# Nanobody mutations against a GIY-YIG domain-containing protein

Target, a GIY-YIG domain-containing protein from Desulfovibrionaceae: MTPDSWQVYLLECADGTLYCGITCDMERRLAQHNGAAPGGARYTRGRRPVRLLASRACSCKADALRLECAIKAKPRHAKITFLLEGEKKQC

Starting nanobody: ELQLVESGGGLVQAGGSLTVSCAASGRISPNLALGWSRQAPGKERELVAGISTYSITNYADSVKGRFTISRDNAKNTLYLQMNSLKPEDTAMYYCAAGKAYILGFRSLSLYDYWGQGTQVTVSG

The predicted pose of the binder on its target:
């Protein structure tokens, strides 16, 4: 069993927009988004620097994907709060 | 249920150093954010240091430069190295763990699990 390392995260981009993603290695992923390592995202490449605003631990990848999808559907002002409280919608 | 047990407290002279530890009795997910708080006599509990799963650390201004938080996920242990101790650092020190992290936001409410505390007394 792969370790329970999955997380959902929100980044603040240089233009003030938010980027939501999942990862099992936040240090590497943040470096990728900011161009210190290869493999970043197209959205954040044009909006560097980005910084980590918030994250939440998930028990597995499937839960992280479900939470990511739910957060992306929220308006900007609700994304951080929803991420921090997210388990209230647990099945 | 995750239980946290602090150890390593004691009496130390001003200017001295002390390391306190926090061991989990169950598995600590590597995804948990960890932290230390303290409560001095007659004061409210305050967050002292936090460390995320990404090794991002935060410190209260009163301890910055003197205290270092670290975690060893293989041993399920959190550490707080305290250097240049002052009488004002005298307090009960509590270990904490939580599922969420937010940059620049330091609230005790983000932590879901708490230890019973270990006393640190700095005589001066």
């Amino acid at each position: 069993m792969t370790p329970d390392s999955w997380q959902v995260y929100l980044l603040e981009c240089a233009d003030g927009t938010l980027y939501c993603g999942i990862t099992c290695d936040m240090e590497r992923r943040l470096a990728q988004h900011n161009g210190a390592a290869p493999g970043g995202a197209r959205y954040t490449r044009g909006r560097r620097p980005v910084r980590l605003l918030a994250s939440r631990a998930c028990s597995c990848k499937a839960d992280a994907l479900r939470l990511e999808c739910a957060i992306k559907a929220k308006p900007r002002h609700a994304k951080i709060t929803f991420l921090l409280e997210g388990e209230k919608k647990q099945c | 249920e995750l239980q946290l047990v602090e150890s390593g407290g004691g009496l130390v002279q001003a200017g001295g150093s002390l390391t306190v530890s926090c061991a989990a009795s169950g598995r600590i997910s590597p995804n948990l954010a960890l932290g230390w708080s303290r409560q001095a006599p007659g004061k409210e509990r305050e967050l002292v240091a936090g460390i995320s799963t990404y090794s991002i650390t935060n410190y209260a201004d009163s301890v910055k430069g003197r205290f270092t938080i670290s975690r060893d996920n293989a041993k399920n242990t959190l550490y707080l190295q305290m250097n240049s101790l002052k009488p004002e650092d005298t307090a009960m020190y509590y270990c904490a763990a939580g599922k969420a992290y937010i940059l620049g936001f330091r609230s005790l409410s983000l932590y879901d699990y708490w230890g019973q505390g270990t006393q640190v007394t700095v005589s001066g």

The site centres on the target's R51–A57 strand, flanked by its N-terminal segment and by helices carrying M26, E27, I80 and L84. The nanobody's CDR3 pairs with the strand through backbone hydrogen bonds, CDR1 meets the N-terminal segment, and CDR2 lies against target M26, E27 and L52. Numbering is sequential along each chain and follows no antibody scheme.

All structures and binding effects here are computed predictions, not experimental measurements.

## 1. N31T+L103Y

Q: N31 in CDR1 hydrogen-bonds to target Q7 and the backbone of D4 and W6, and touches S5 and A57. L103 in CDR3 rests against target R51 and L53. What does N31T+L103Y do?

A: The modelled interaction gets weaker, and no reliable binding pose emerges. Threonine may miss asparagine's hydrogen bonds, or tyrosine may crowd the strand, but the effects cannot be separated.

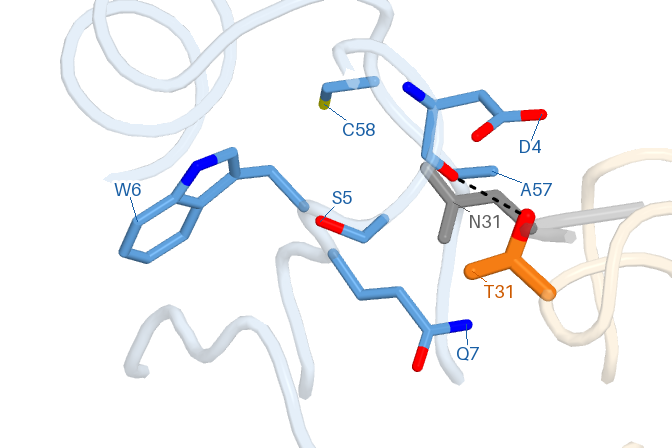
N31T beside target D4–Q7, A57 and C58, with the old side chain gray, the new one orange and target residues blue. The close-ups each come from a single predicted structure, whose polar contacts are dashed; the discussion ignores those that don't recur across predictions.

## 2. Y101N

Q: Y101 in CDR3 lies against target L52 and shares a backbone hydrogen bond with S55. How does Y101N fare?

A: It weakens the modelled interaction and leaves the nanobody's placement uncertain. A small polar amide is probably a poor substitute for an aromatic ring over leucine.

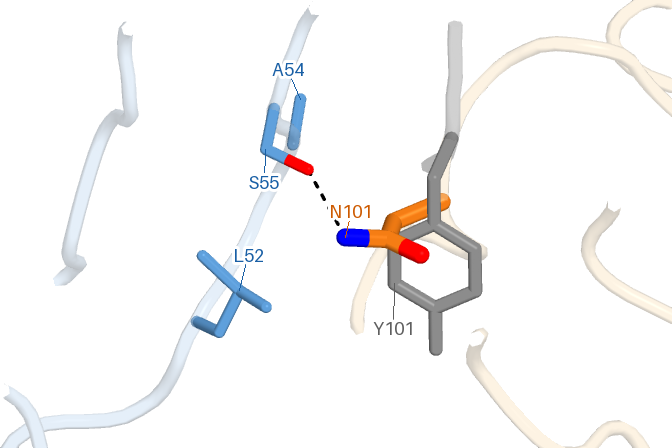
Y101N beside target L52, A54 and S55.

## 3. Y101T

Q: What if Y101T replaces the same ring on target L52 with threonine?

A: The modelled interaction gets much weaker, again without a dependable pose. Threonine generally suits strands, so the result suggests that this position also needs a broad side chain to cover the target.

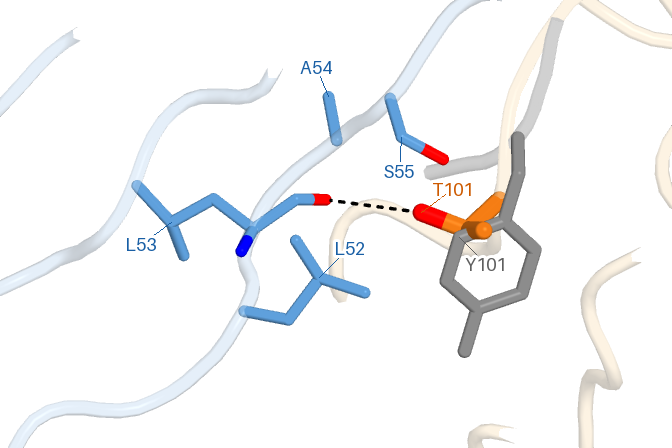
Y101T alongside target L52–S55.

## 4. L103G

Q: Nanobody L103 contacts target R51 and L53 and pairs with the L53 backbone. What follows when L103G removes its side chain?

A: A weaker modelled interaction follows, with no trustworthy pose to inspect. Glycine gives up nonpolar surface and makes the backbone more flexible, either of which could unsettle the strand pairing.

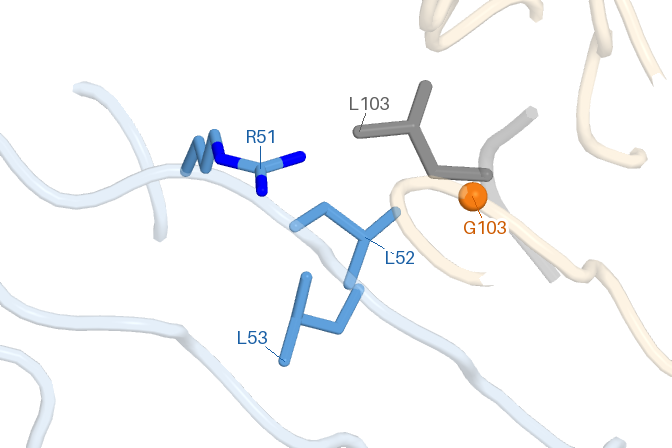
L103G next to target R51, L52 and L53.

## 5. Y101W

Q: The starting design is still the incumbent, with its Y101 on target L52. What is the effect of Y101W?

A: The modelled interaction gets stronger, and this candidate becomes the incumbent. W101 keeps the L52 contact and the backbone bond to S55, and also reaches target A54. The larger ring probably covers the strand better, enough to offset the loss of nanobody N31's hydrogen bond to target Q7.

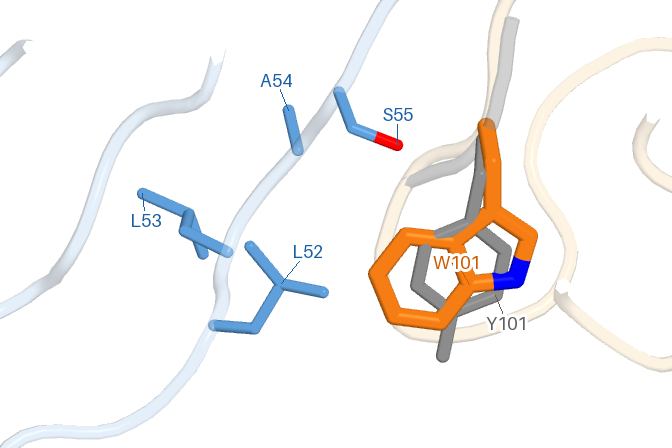
Y101W beside target L52–S55.

## 6. P30L+Y54I

Q: P30 in CDR1 has no lasting target contact, while Y54 in CDR2 sits against target M26, E27 and L52. How does P30L+Y54I compare?

A: It strengthens the modelled interaction, and both mutations are carried forward. Nanobody L30 just grazes target T2, and I54 keeps tyrosine's three partners. Elsewhere, nanobody K99 gains contact with target A57, and nanobody I102 with target I80. An aliphatic side chain seems sufficient at 54, though neither mutation can be credited alone.

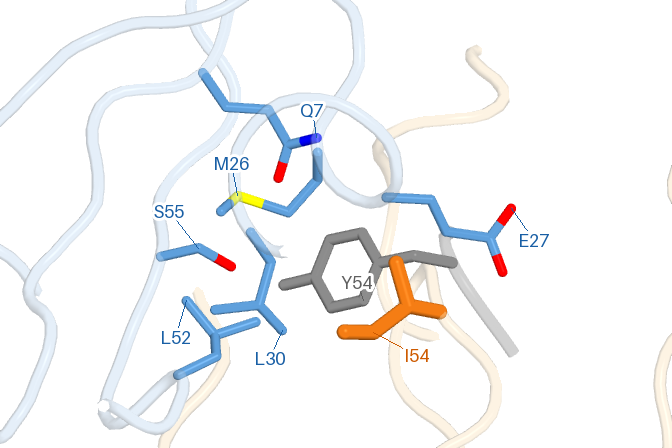
Y54I among target Q7, M26, E27, L30, L52 and S55.

## 7. A100F

Q: A100 in CDR3 touches L84 on a target helix. What happens with A100F?

A: The modelled interaction weakens. F100 reaches target R56 and L83 as well as L84, and nanobody N31 gains a bond to the target C58 backbone. However, nanobody W101 loses target L52 and A54, and its neighbour I102 also loses A54. The bulky ring may make its own contacts at the cost of displacing the adjacent CDR3 residues.

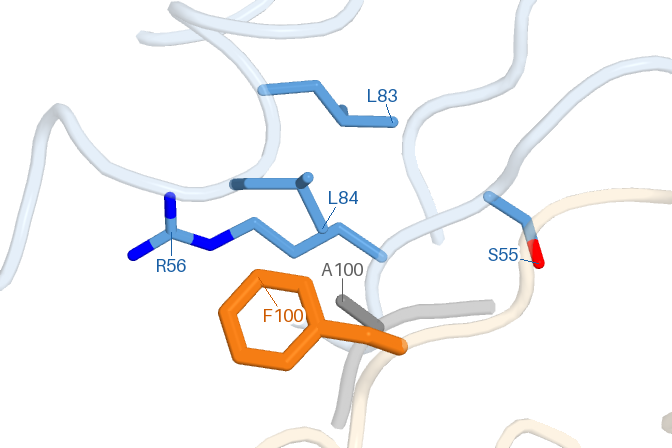
A100F near target S55, R56, L83 and L84.

## 8. L30K+W101F

Q: Nanobody L30 brushes target T2, and W101 covers target L52 and A54. Where does L30K+W101F lead?

A: It leads to a weaker modelled interaction. K30 finds no stable partner, and F101 keeps only the backbone bond to target S55. Nanobody A100 also loses target L84. Reduced coverage of the strand is a plausible cause, although the lysine may contribute.

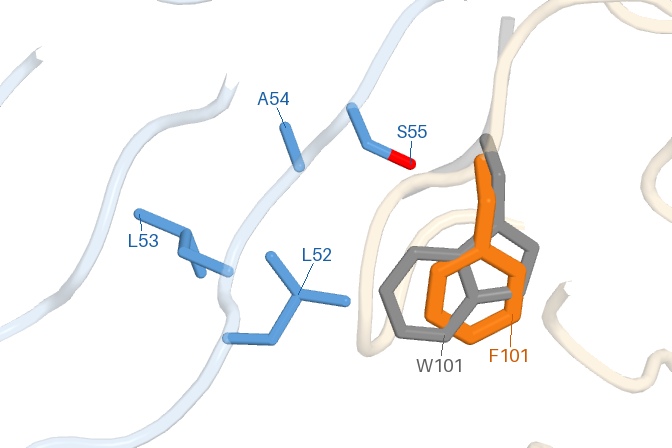
W101F alongside target L52–S55.

## 9. W101N+L103I

Q: In CDR3, W101 lies on target L52 and A54, and L103 on target R51 and L53. What does W101N+L103I change?

A: The modelled interaction is weaker than the incumbent's. Both backbone bonds survive, but N101 has none of tryptophan's packing. I103 touches target L52 and L53 rather than R51, and nanobody I102 loses target A54. With two mutations the cause is uncertain, but side-chain packing appears to matter even when the backbones stay paired.

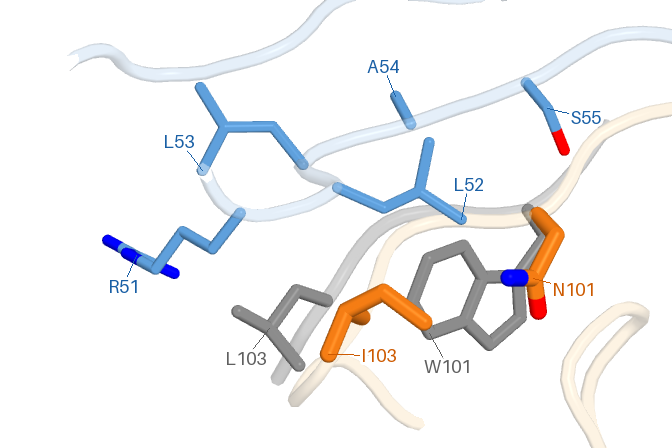
W101N+L103I along target R51–S55.

## 10. L34M

Q: L34 in CDR1 makes no persistent contact with the target. Does L34M matter?

A: The modelled interaction is essentially unchanged, so the incumbent stays. M34 does not engage the target either. Nanobody N31 gains a backbone hydrogen bond to target Q7 and K99 loses its packing against target A57, with little apparent net effect.

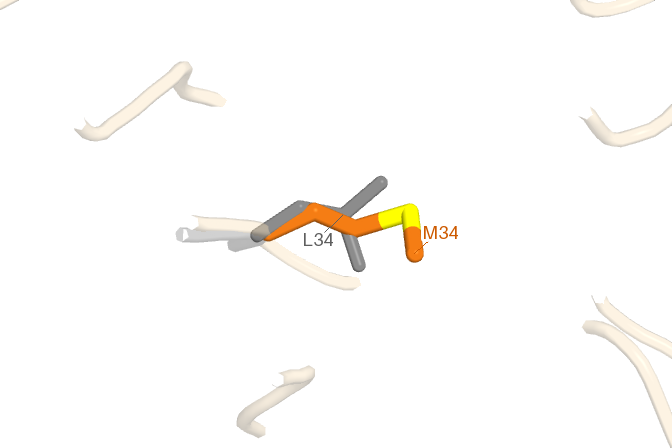
L34M, with no target residue close enough to be drawn.

## 11. I28T+A100V

Q: I28 in CDR1 has no regular target partner, and A100 in CDR3 touches target L84. What comes of I28T+A100V?

A: The modelled interaction gets much stronger, making this candidate the incumbent. T28 lightly touches target T2 and D4, while V100 contacts both target R56 and L84. Nanobody I102 loses target A54. Valine may fill the space between strand and helix without dislodging W101 as phenylalanine seems to, but T28 could share the credit.

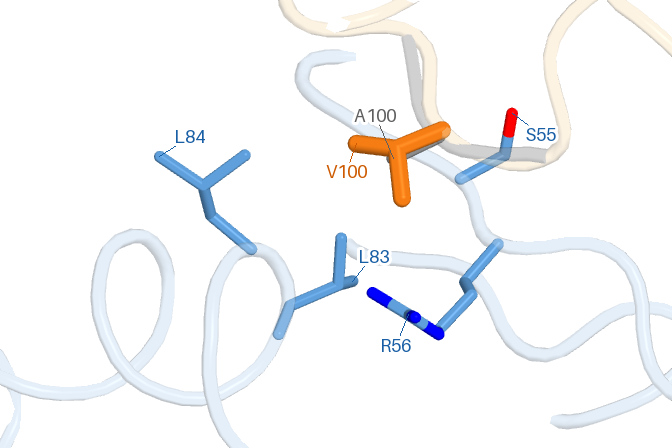
A100V near target S55, R56, L83 and L84.

## 12. R27D+L103I

Q: R27 in CDR1 holds no steady contact, while nanobody L103 meets target R51 and L53. How does R27D+L103I perform?

A: This pair weakens the modelled interaction. D27 stays unengaged and I103 keeps leucine's contacts. Nanobody N31 trades its packing against target S5 and A57 and its bond to W6 for backbone bonds to S5 and Q7, while I102 regains target A54. A negative charge near target D4 might disturb CDR1, though isoleucine's role remains unresolved.

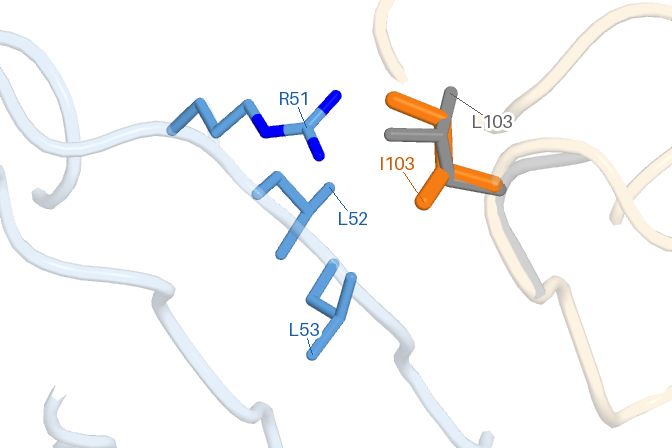
L103I next to target R51, L52 and L53.

## 13. L30Y

Q: In the incumbent, nanobody L30 now rests on target S5. What does L30Y bring?

A: The modelled interaction stays about the same, and leucine is retained. Y30 also rests on S5 and adds no partner, which suggests that the ring has little more to offer here.

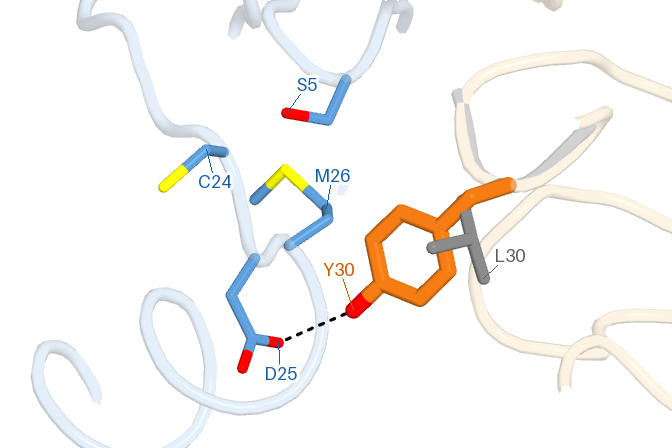
L30Y near target S5, C24, D25 and M26.

## 14. R27Y

Q: Nanobody R27 still lacks a consistent target contact. What is the result of R27Y?

A: The modelled interaction gets weaker. Y27 makes no lasting contact either, and nanobody N31 loses its bond to the target W6 backbone. Direct contacts at 27 do not explain the result, so the effect may act through the shape of CDR1.

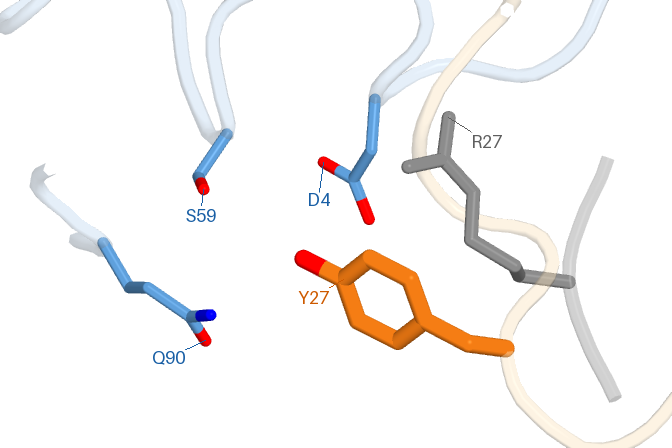
R27Y with target D4, S59 and Q90.

## 15. I54S+V100Y

Q: Nanobody I54 lies against target M26, E27 and L52, and V100 against target R56 and L84. What happens with I54S+V100Y?

A: The modelled interaction becomes much weaker, and the complex has no reliable arrangement. Serine may give up nonpolar packing, and tyrosine may crowd CDR3 as inferred for phenylalanine. Either or both could be responsible.

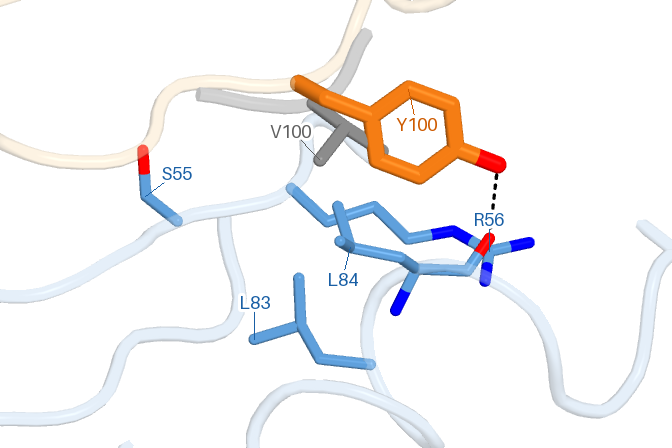
V100Y near target S55, R56, L83 and L84.

## 16. N31H+I102F

Q: Nanobody N31 touches target S5, Q7 and A57 and bonds to the W6 backbone, while I102 in CDR3 contacts target I80 and L84. How does N31H+I102F fare?

A: The modelled interaction weakens. H31 hydrogen-bonds to target T2, touches D4 and S5, and makes a backbone bond to Q7, while F102 adds target L53 to its helix contacts. Nanobody R27 gains a salt bridge with target D4 and I56 reaches target L52, but W101 loses target A54. The new contacts apparently fail to compensate for those lost, though neither mutation is tested alone.

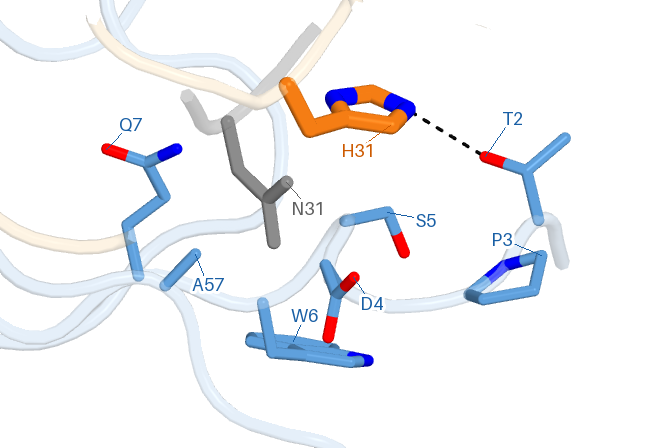
N31H beside target T2–Q7 and A57.

## The final design and what the target wants

The best design is candidate 11, which carries I28T+P30L+Y54I+A100V+Y101W. Its modelled interaction is much stronger than the starting design's, and its interface is predicted with confidence.

Final nanobody: ELQLVESGGGLVQAGGSLTVSCAASGRTSLNLALGWSRQAPGKERELVAGISTISITNYADSVKGRFTISRDNAKNTLYLQMNSLKPEDTAMYYCAAGKVWILGFRSLSLYDYWGQGTQVTVSG

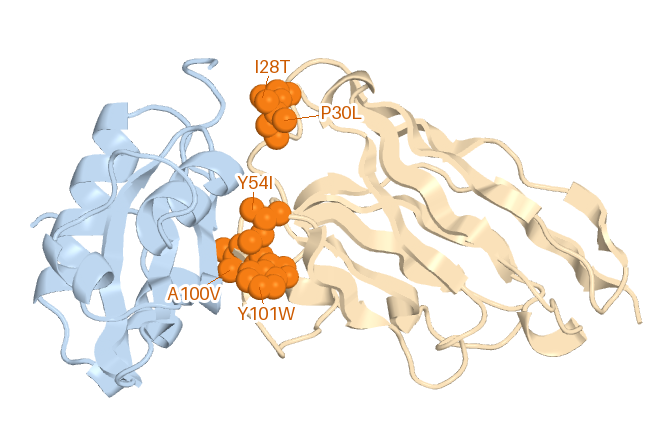
The whole final complex, with the target pale blue, the nanobody pale orange and side chains that differ from the start as orange spheres.

The predictions favor a CDR3 that pairs with the target strand and covers it with nonpolar side chains. Nanobody K99, W101 and L103 bond to the backbones of target A57, S55 and L53, respectively. The clearest preference is for a large aromatic at 101, where tryptophan spans target L52–A54. The best design also has a compact valine at 100 against target R56 and L84, isoleucine at 102 against target I80 and L84, and leucine at 103 against target R51 and L53.

Outside CDR3, the favored design keeps asparagine at 31 to bond with the target W6 backbone, and has isoleucine at 54 against target M26, E27 and L52. Support for these two, and for V100 and I102, rests on paired mutations. Tyrosine at nanobody position 30 and methionine at 34 make little difference.

The predictions disfavor small polar residues at 101, glycine at 103 and aromatic rings at 100. Both candidates that replace nanobody R27 also fall behind, even though it has no steady target contact in the incumbent. Extra contacts appear to be of little value when they come at the expense of W101's fit on the strand.